# Mutating an antibody Fv against a RidA family protein

The surface covered by this antibody Fv lay on a RidA family protein, where a helix bearing arginines ran beside a proline-glycine loop, a pair of aspartates and a second, glutamate-bearing helix. All structures and binding effects described here came from computational prediction, and none was measured at the bench.

Target sequence: MSKPEFFATPGYGETQSENMHYSQAVRIGDRVETSGQGGWDDGFEFPETLEEEIVRAFDNVERTLRAAGSSWADVVHVNSYHVLGDDSFDDHNRVMVEQFRKRMGERKPIWTESGVTALGHPKMRVEIRVTAVDQGIADD

Starting design: VH: DVQLVESGGGLVQPGGSLRLSCTVSGISLSSIAITWVRQAPGKGLEYIGYISLVGKTNYADSVKGRFTISKDTSKNTVYLQMNSLRAEDTAVYYCARDNYERGGFDLWGQGTLVTVSS VL: DIQMTQSPSTLSASVGDRVTITCQSSQNSRRIYALSWYQQKPGKAPKLLIYWIDRLQSGVPSRFSGSGSGTEFTLTISSLQPDDFATYYCAGLLVDGLITFGQGTKLEIK

The predicted pose of the binder on its target:
């Protein structure tokens, strides 16, 4: 029976752990769950374009997974939340699907996508949380 | 334009103390982590310790208990307090930005020389 | 307790050669948060070349590349240039926050 282990993403996650009293990942045995990650840098600044913000959110999910000993290669379940504004779901999904292919190759995770009125920061257009399950020993 | 400048190096006798400074410009210390790395003459790089964005510290076993890292955000400066110095501590001391977005040290100071000798 | 072991310790090569430097970790890749490579010339601070195992730092020539899996990571220079004669270090940041450098590889002109 595995005890939960909690992780802060090195950098911005340490700040959030101190200021907001939460963790970015939990590992229970071979399963990792993440909190929602946005397209921010470690100073909580956001890229100008939607494409760059989505790419950064995927990078931050990877950073969070690696803090817990996992990666996008082990992801089985994606939840994503989008503030569309003037953009469409097609605008978001073009980048999302491109990133899925790049990071997971042949793996096709289950995915639930929602449009929302707001996210936790006024500049956020996307937030992504994932479930990963170890697929064996990491690449060696 | 982010810049790191070390200062405070010099000659010190074994058993003595010395405080190094790493002055940061172009960015607030609340936004970055700083790592101290040293290099003895003709030798490789050695991790000494770090101070995180939130002020948490970690130290290499070789210096634990003798060295202390702290910061003064009002002066945008990180300090390395070195006590009980030994000849083996003779090195150039660098401060470096630990850029967690890149998983590496993307900015380094010029280094400051510490010589521990009788 | 991570150890990063580089090989070779010294490498002699000519301009135009393809060179490979290896960094072996005592911890498997699941335990490594980040792996990076640095170039250092005498009297100068190290310079970041490669981060996240295989990503090229801005301003670094494309002849440099990184790769790795498991416990073994490599830095490759595809066609050696005069400016590349230097000492190279890998560094590992583990998921538990420990940071360590390889002992270095000196790349010398043949």
């Amino acid at each position: 029976m595995s005890k939960p282990e909690f992780f802060a993403t090195p950098g911005y996650g340490e700040t959030q752990s101190e200021n907001m009293h939460y963790s970015q990942a939990v590992r229970i045995g071979d399963r990792v769950e993440t909190s929602g990650q946005g397209g921010w840098d470690d100073g909580f600044e956001f890229p100008e374009t939607l494409e760059e913000e989505i790419v950064r959110a995927f990078d931050n999910v990877e950073r969070t997974l690696r803090a817990a000993g996992s990666s996008w290669a082990d992801v089985v379940h994606v939840n994503s939340y989008h503030v569309l504004g003037d953009d469409s779901f097609d605008d978001h999904n073009r980048v999302m699907v491109e990133q899925f292919r790049k990071r997971m190759g042949e793996r096709k995770p289950i995915w639930t996508e929602s449009g929302v009125t707001a996210l936790g920061h006024p500049k956020m257009r996307v937030e992504i949380r994932v479930t990963a399950v170890d697929q064996g020993i990491a690449d060696d | 334009d982010v810049q790191l400048v070390e200062s405070g190096g010099g000659l010190v006798q074994p058993g003595g103390s010395l405080r190094l400074s790493c002055t940061v410009s172009g960015i607030s210390l609340s936004s970055i982590a700083i790592t101290w790395v040293r290099q003895a003459p003709g030798k490789g790089l050695e991790y000494i310790g770090y101070i995180s964005l939130v002020g948490k510290t970690n130290y290499a076993d070789s210096v634990k208990g003798r060295f202390t890292i702290s910061k003064d955000t009002s002066k945008n400066t990180v300090y390395l307090q070195m006590n009980s110095l030994r000849a083996e501590d003779t090195a150039v001391y660098y401060c470096a930005r630990d850029n967690y977005e890149r998983g590496g040290f993307d900015l380094w100071g010029q280094g400051t020389l510490v010589t521990v000798s009788s | 307790d991570i150890q990063m072991t580089q090989s070779p310790s010294t490498l002699s090569a000519s301009v135009g050669d393809r060179v490979t430097i290896t960094c072996q970790s005592s911890q498997n890749s699941r335990r490594i948060y980040a792996l990076s490579w640095y170039q250092q010339k005498p009297g100068k601070a190290p310079k970041l070349l490669i981060y996240w195992i295989d990503r090229l730092q801005s301003g670094v020539p494309s002849r440099f590349s990184g790769s790795g899996s498991g416990t073994e990571f490599t830095l490759t220079i595809s066609s050696l240039q005069p400016d590349d004669f230097a000492t190279y270090y890998c560094a590992g940041l583990l998921v538990d926050g420990l940071i360590t450098f390889g002992q270095g590889t000196k790349l010398e002109i043949k």

Numbering runs sequentially along each chain, and antibody residues are marked heavy or light.

At the start, heavy Y100 in CDR-H3 rested on target P10 and G11, while heavy E101 reached target D41, D42 and R63. Heavy CDR-H2 covered target G11, E14, T15 and E18. Light Y33 and light W52 lay against target R63 and R66, and light V95 against target A67. Salt bridges joined light R30 to target D134, light R55 to target D59, and heavy K56 to target E18. This design served as the current lead until another surpassed it.

## Round 1

Heavy Y100D, light Y33L and light V95K were predicted to diminish binding sharply. The tyrosines had flanked target P10, and the valine had covered target A67. The variant could not be placed confidently, so its contacts were unknown. Putting charges at two nonpolar contacts while removing both rings plausibly cost much of the packing.

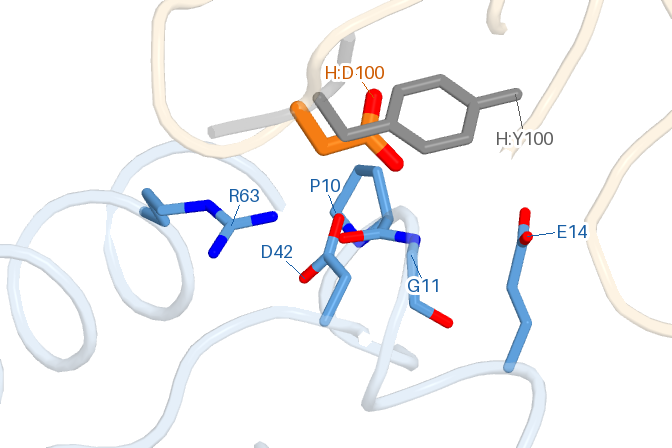
Heavy Y100D near target P10, G11 and R63, with the old side chain gray, the new one orange and target residues blue. These views use one predicted model apiece and draw its polar contacts as dashes; a bond that most other predictions lack is treated as absent in the text.

## Round 2

A large predicted loss of binding followed heavy Y100A, light S29D and light V95P. No reliable pose emerged. Alanine lacked the ring that had covered target P10 and G11, a possible cause. However, the CDR-L1 serine grazing target R66 and the CDR-L3 valine on target A67 had changed too.

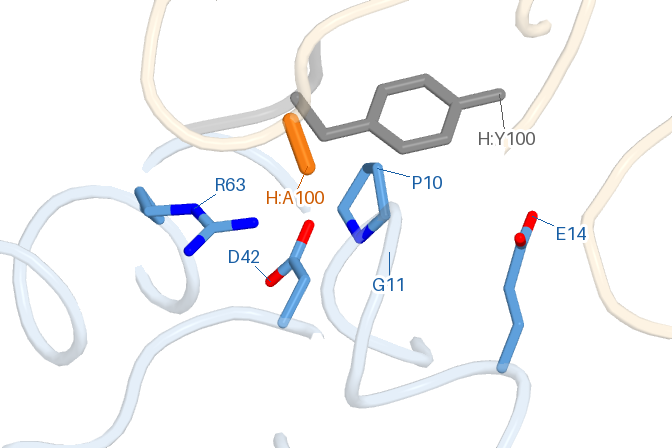
Heavy Y100A near target P10, G11 and R63, with the variant laid onto the earlier design's pose.

## Round 3

Light R30K with light W52E was predicted to diminish binding severely, leaving no dependable pose. The arginine had paired with target D134, close to the like-charged target R27, and lysine preserved its charge. The CDR-L2 tryptophan had lain against target R63 and R66. Glutamate might have complemented those arginines, but probably could not replace a broad ring.

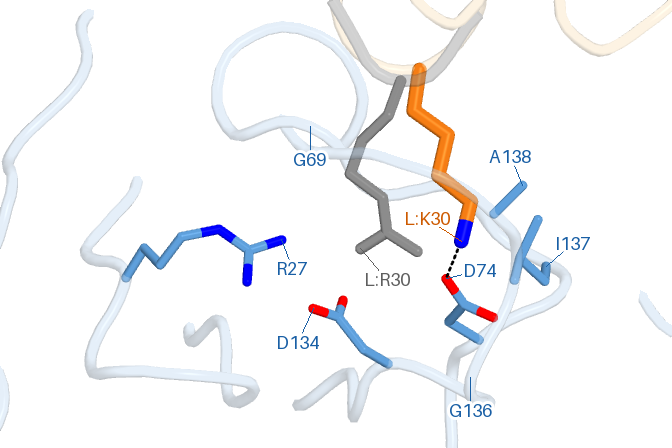
Light R30K near target R27, D74 and D134.

## Round 4

Heavy Y100L, heavy E101Y and light I32W together diminished predicted binding. Heavy E101 had hydrogen-bonded to the target D42 backbone, and light I32 had made a backbone hydrogen bond to target R66. Bulky rings may have crowded these sites as leucine thinned the cover over target P10, though the pose was too uncertain to tell.

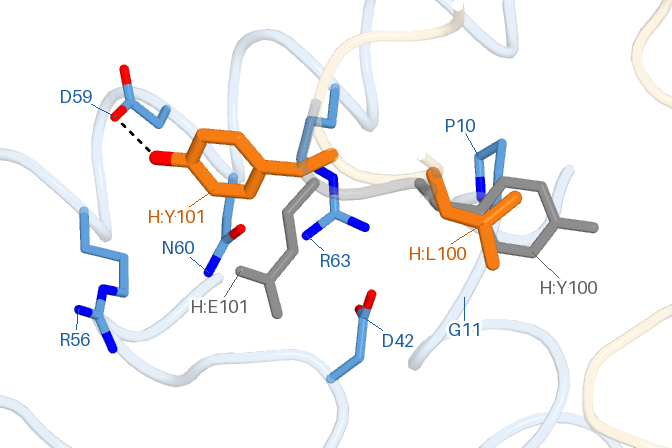
Heavy E101Y and heavy Y100L near target P10, G11, D42 and R63.

## Round 5

Heavy D98L and light N28A were predicted to boost binding, and this variant became the current lead. Heavy position 98, in CDR-H3, made no steady target contact before or after. Light position 28, in CDR-L1, went from no steady contact to brushing target D140. The contacts did not explain the gain, which might have reflected loop shape.

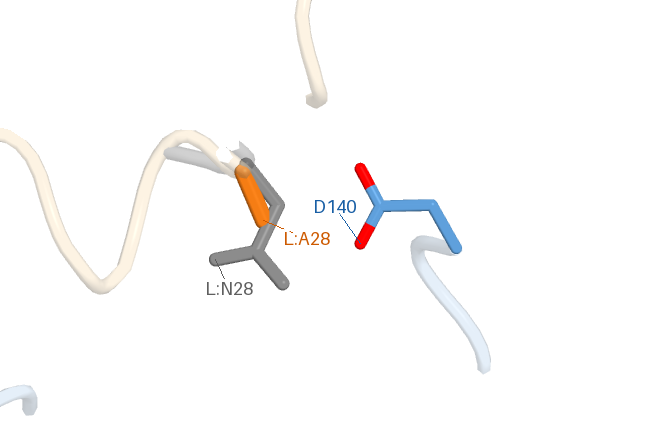
Light N28A near target D140.

## Round 6

Predicted binding fell steeply with heavy V54L, light Y33H and light V95S. Heavy V54 had touched target E14 and T15, and leucine kept its nonpolar character. Histidine was shorter than the tyrosine spanning target P10, R63 and R66, and serine offered target A67 less nonpolar surface. Either might have mattered, but no trustworthy pose was available.

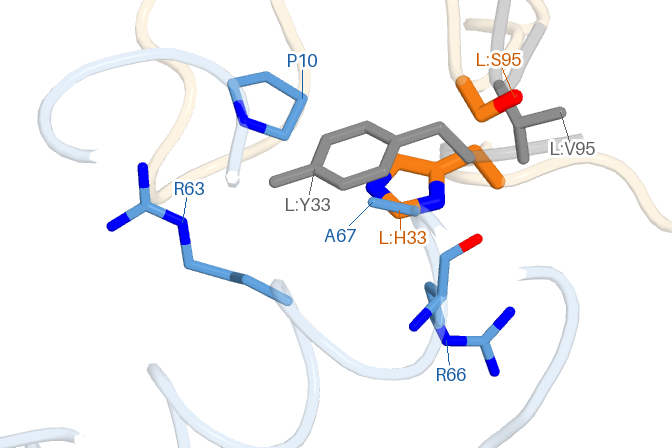
Light Y33H and light V95S near target P10, R63, R66 and A67.

## Round 7

The combination of heavy S52T, heavy Y100F and light Y33L was predicted to diminish binding. Heavy T52, like the serine, only grazed target E14. Heavy F100 still covered target P10 and G11, without the backbone hydrogen bond to target R63. Light L33 lay on target R66 and A67, losing the tyrosine's hydrogen bonds and its reach to target P10 and R63. Light V95 also left target A67. A weaker hold on R63 was a reasonable explanation.

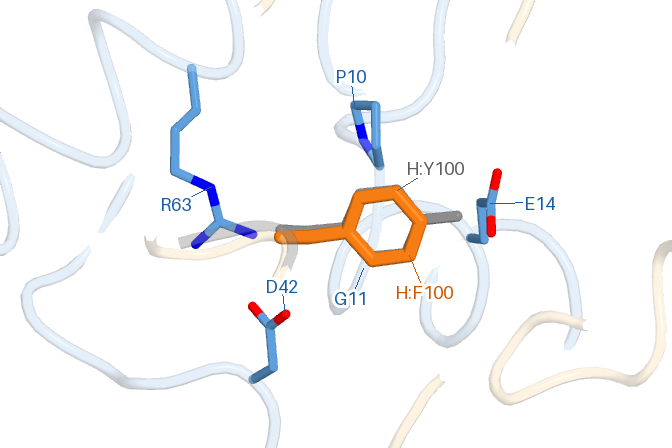
Heavy Y100F near target P10, G11 and R63.

## Round 8

With light R30Y, light R55N and light V95F, predicted binding was greatly diminished. The arginines had formed salt bridges, light R30 with target D134 and D139, and light R55 with target D59. Neutral replacements could not supply those, and phenylalanine may have been too large beside target A67. Without a credible pose, both ideas remained inferences.

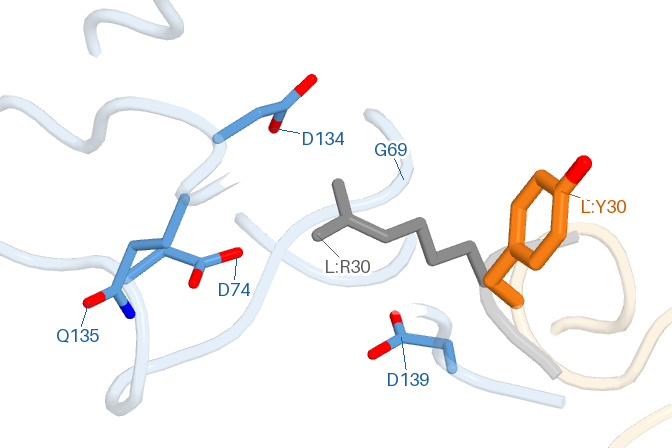
Light R30Y near target D74, D134 and D139.

## Round 9

Heavy S31K, heavy V54I and heavy F105L boosted predicted binding and were carried forward in the current lead. Heavy positions 31 and 105 had no steady target contact in either design. Heavy I54 kept the valine's contact with target E14 but dropped target T15, while heavy E101 gained packing against target D42. These small shifts did not clearly account for the improvement.

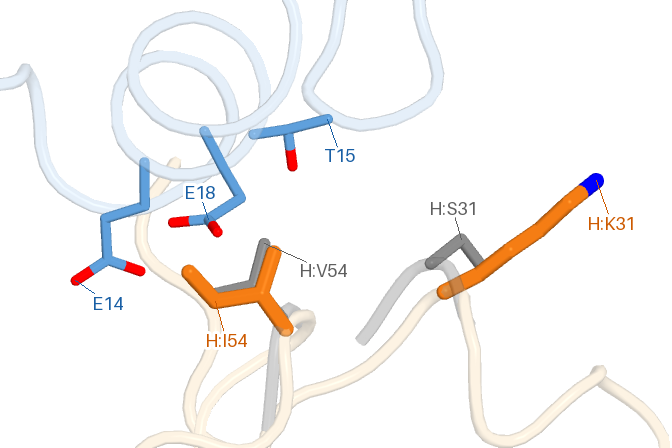
Heavy V54I and heavy S31K near target E14, T15 and E18.

## Round 10

Heavy E101T and light R55L were predicted to diminish binding. Threonine removed a negative charge near target D41 and D42 and hydrogen-bonded to target R63, but surrendered the glutamate's packing and its bond to the D42 backbone. Leucine lost the salt bridge to target D59, and light Y33 lost its hydrogen bond to target R63. These losses apparently outweighed both the relief of repulsion and new packing elsewhere on target T15 and P10.

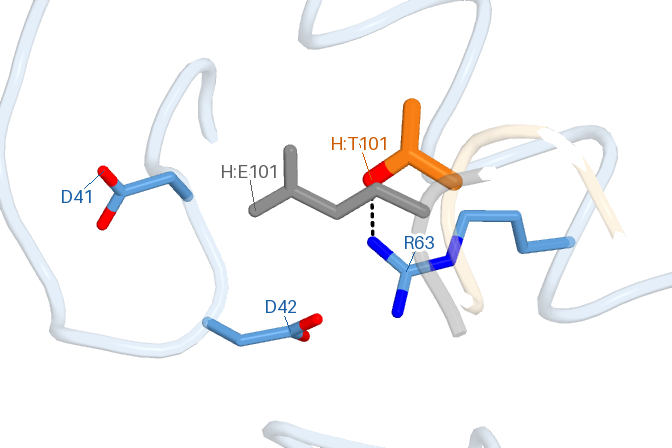
Heavy E101T near target D41, D42 and R63.

## Round 11

Heavy S52T, heavy Y100N and light Y33I brought a large drop in predicted binding. Heavy T52 again only skimmed target E14. Heavy N100 stayed on target P10 and G11 and made a backbone hydrogen bond to target R63. Light I33, however, touched only target R66, giving up target P10, R63, A67 and the hydrogen bonds. That made the light tyrosine's removal the likeliest cause, although it was not isolated.

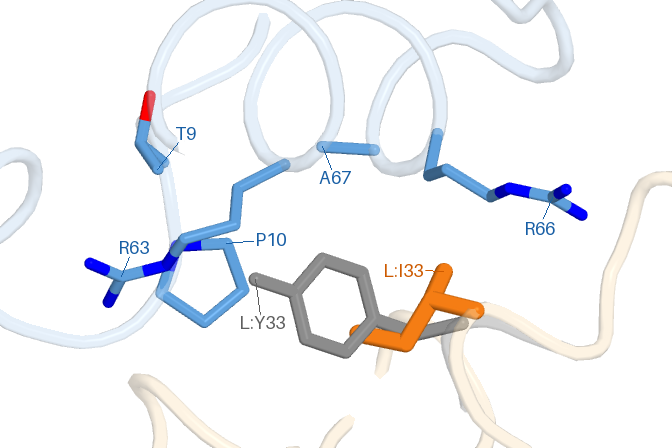
Light Y33I near target P10, R63, R66 and A67.

## Round 12

Binding was predicted to diminish greatly with heavy I54V, light S29T and light Y33R, and no convincing pose was found. The valine restored the original residue beside target E14, and light S29 had made no steady contact. Arginine in place of the tyrosine would have faced target R63 and R66, suggesting repulsion on top of lost ring packing.

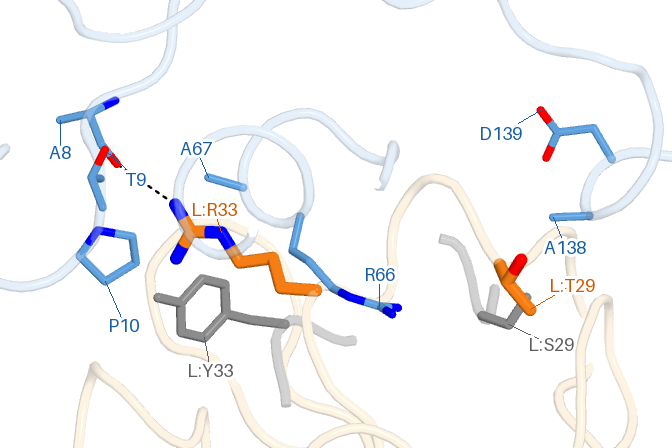
Light Y33R and light S29T near target P10, R66 and A67.

## Round 13

Heavy I54G, heavy R102I and light I32V were predicted to diminish binding. Glycine hardly reached target E14, against which isoleucine had packed. Heavy position 102 remained without steady contact, and light V32 kept the backbone hydrogen bond to target R66. The missing side chain in CDR-H2 offered the most visible explanation.

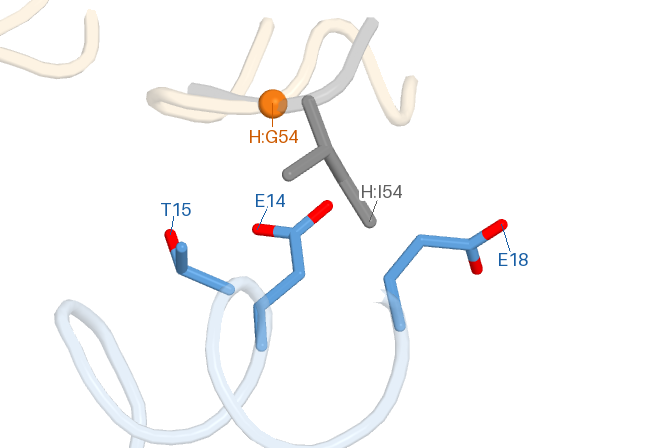
Heavy I54G near target E14, T15 and E18.

## Round 14

Heavy I54L, light R30K and light V95P were predicted to boost binding, and all entered the current lead. Leucine retained the contact with target E14, and proline that with target A67. Light K30 exchanged the arginine's salt bridge to target D134 for one to target D74, packed against target S70 and escaped the nearby target R27. This better charge environment may have helped. All three residues had appeared in losing combinations, showing how companion mutations can obscure a substitution's effect.

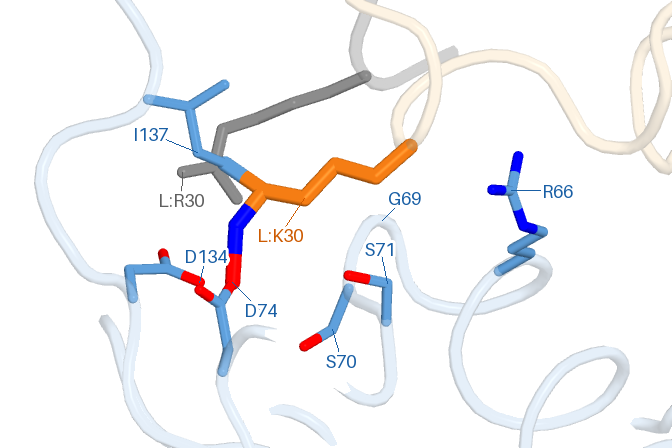
Light R30K near target S70, D74 and D134, with the old binder laid onto the new pose.

## Round 15

Heavy S52E, heavy E101Q and light S29G lowered predicted binding. Heavy E52 put a negative charge beside target E14, which serine had merely brushed. Heavy Q101 shed the repulsion from target D41 and D42 and kept the bond to the D42 backbone, but lost packing on that residue. Light G29 preserved the serine's backbone hydrogen bond to target R66. The new charge clash or the reduced packing could have been responsible.

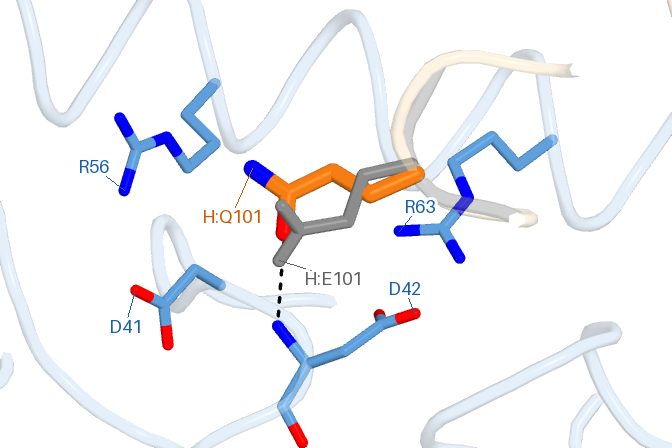
Heavy E101Q near target D41, D42 and R63.

## Round 16

Heavy E101H, light K30H and light R55K were predicted to diminish binding drastically, and the pose became unreliable. Histidine, mostly neutral, was probably a poor substitute both for the glutamate beside target R63 and for the lysine paired with target D74. Light K55 kept a positive charge but may have lacked arginine's reach toward target D59.

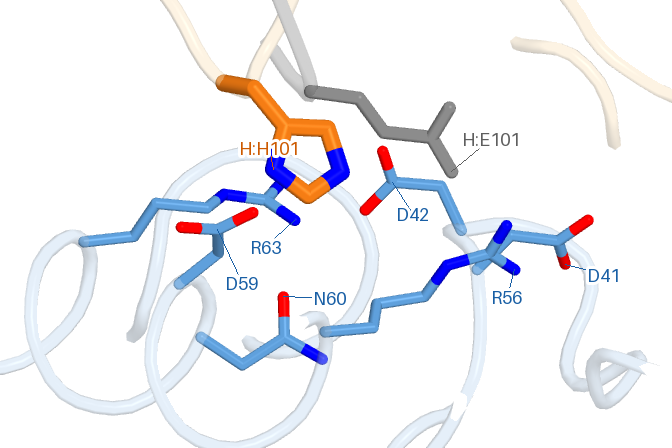
Heavy E101H near target D41, D42 and R63.

## The final design

The best design came from round 14 and was predicted to bind far better than the start, with a confidently modelled interface. It carried heavy S31K, V54L, D98L and F105L, and light N28A, R30K and V95P.

Final sequence: VH: DVQLVESGGGLVQPGGSLRLSCTVSGISLSKIAITWVRQAPGKGLEYIGYISLLGKTNYADSVKGRFTISKDTSKNTVYLQMNSLRAEDTAVYYCARLNYERGGLDLWGQGTLVTVSS VL: DIQMTQSPSTLSASVGDRVTITCQSSQASKRIYALSWYQQKPGKAPKLLIYWIDRLQSGVPSRFSGSGSGTEFTLTISSLQPDDFATYYCAGLLPDGLITFGQGTKLEIK

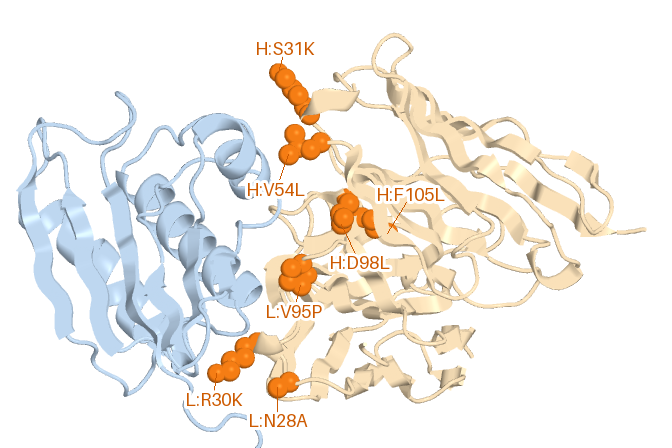
The final complex, with the target pale blue, the binder pale orange and side chains that differ from the start as orange spheres.

## What this target wants from a binder

The predictions favored aromatic cover over target P10, G11 and R63, supplied by heavy Y100, light Y33 and light W52, with the light tyrosine also hydrogen-bonding to R63. Every variant replacing one of these fared worse, although always alongside other mutations. Target R66 was held through backbone hydrogen bonds at light positions 29 and 32.

Around this core, the models preferred lysine at light 30 for target D74, arginine at light 55 for target D59, and glutamate at heavy 101 despite its acidic neighbors. A branched nonpolar residue at heavy 54 suited target E14, and compact proline or valine at light 95 suited target A67.

The predictions argued against removing the central rings, neutralizing the salt bridges, stripping the heavy 54 side chain, or placing an acid at heavy 52 beside target E14 or arginine at light 33 beside target R63 and R66. They favored conservative changes at the rim and away from direct contact, with the aromatic core left intact.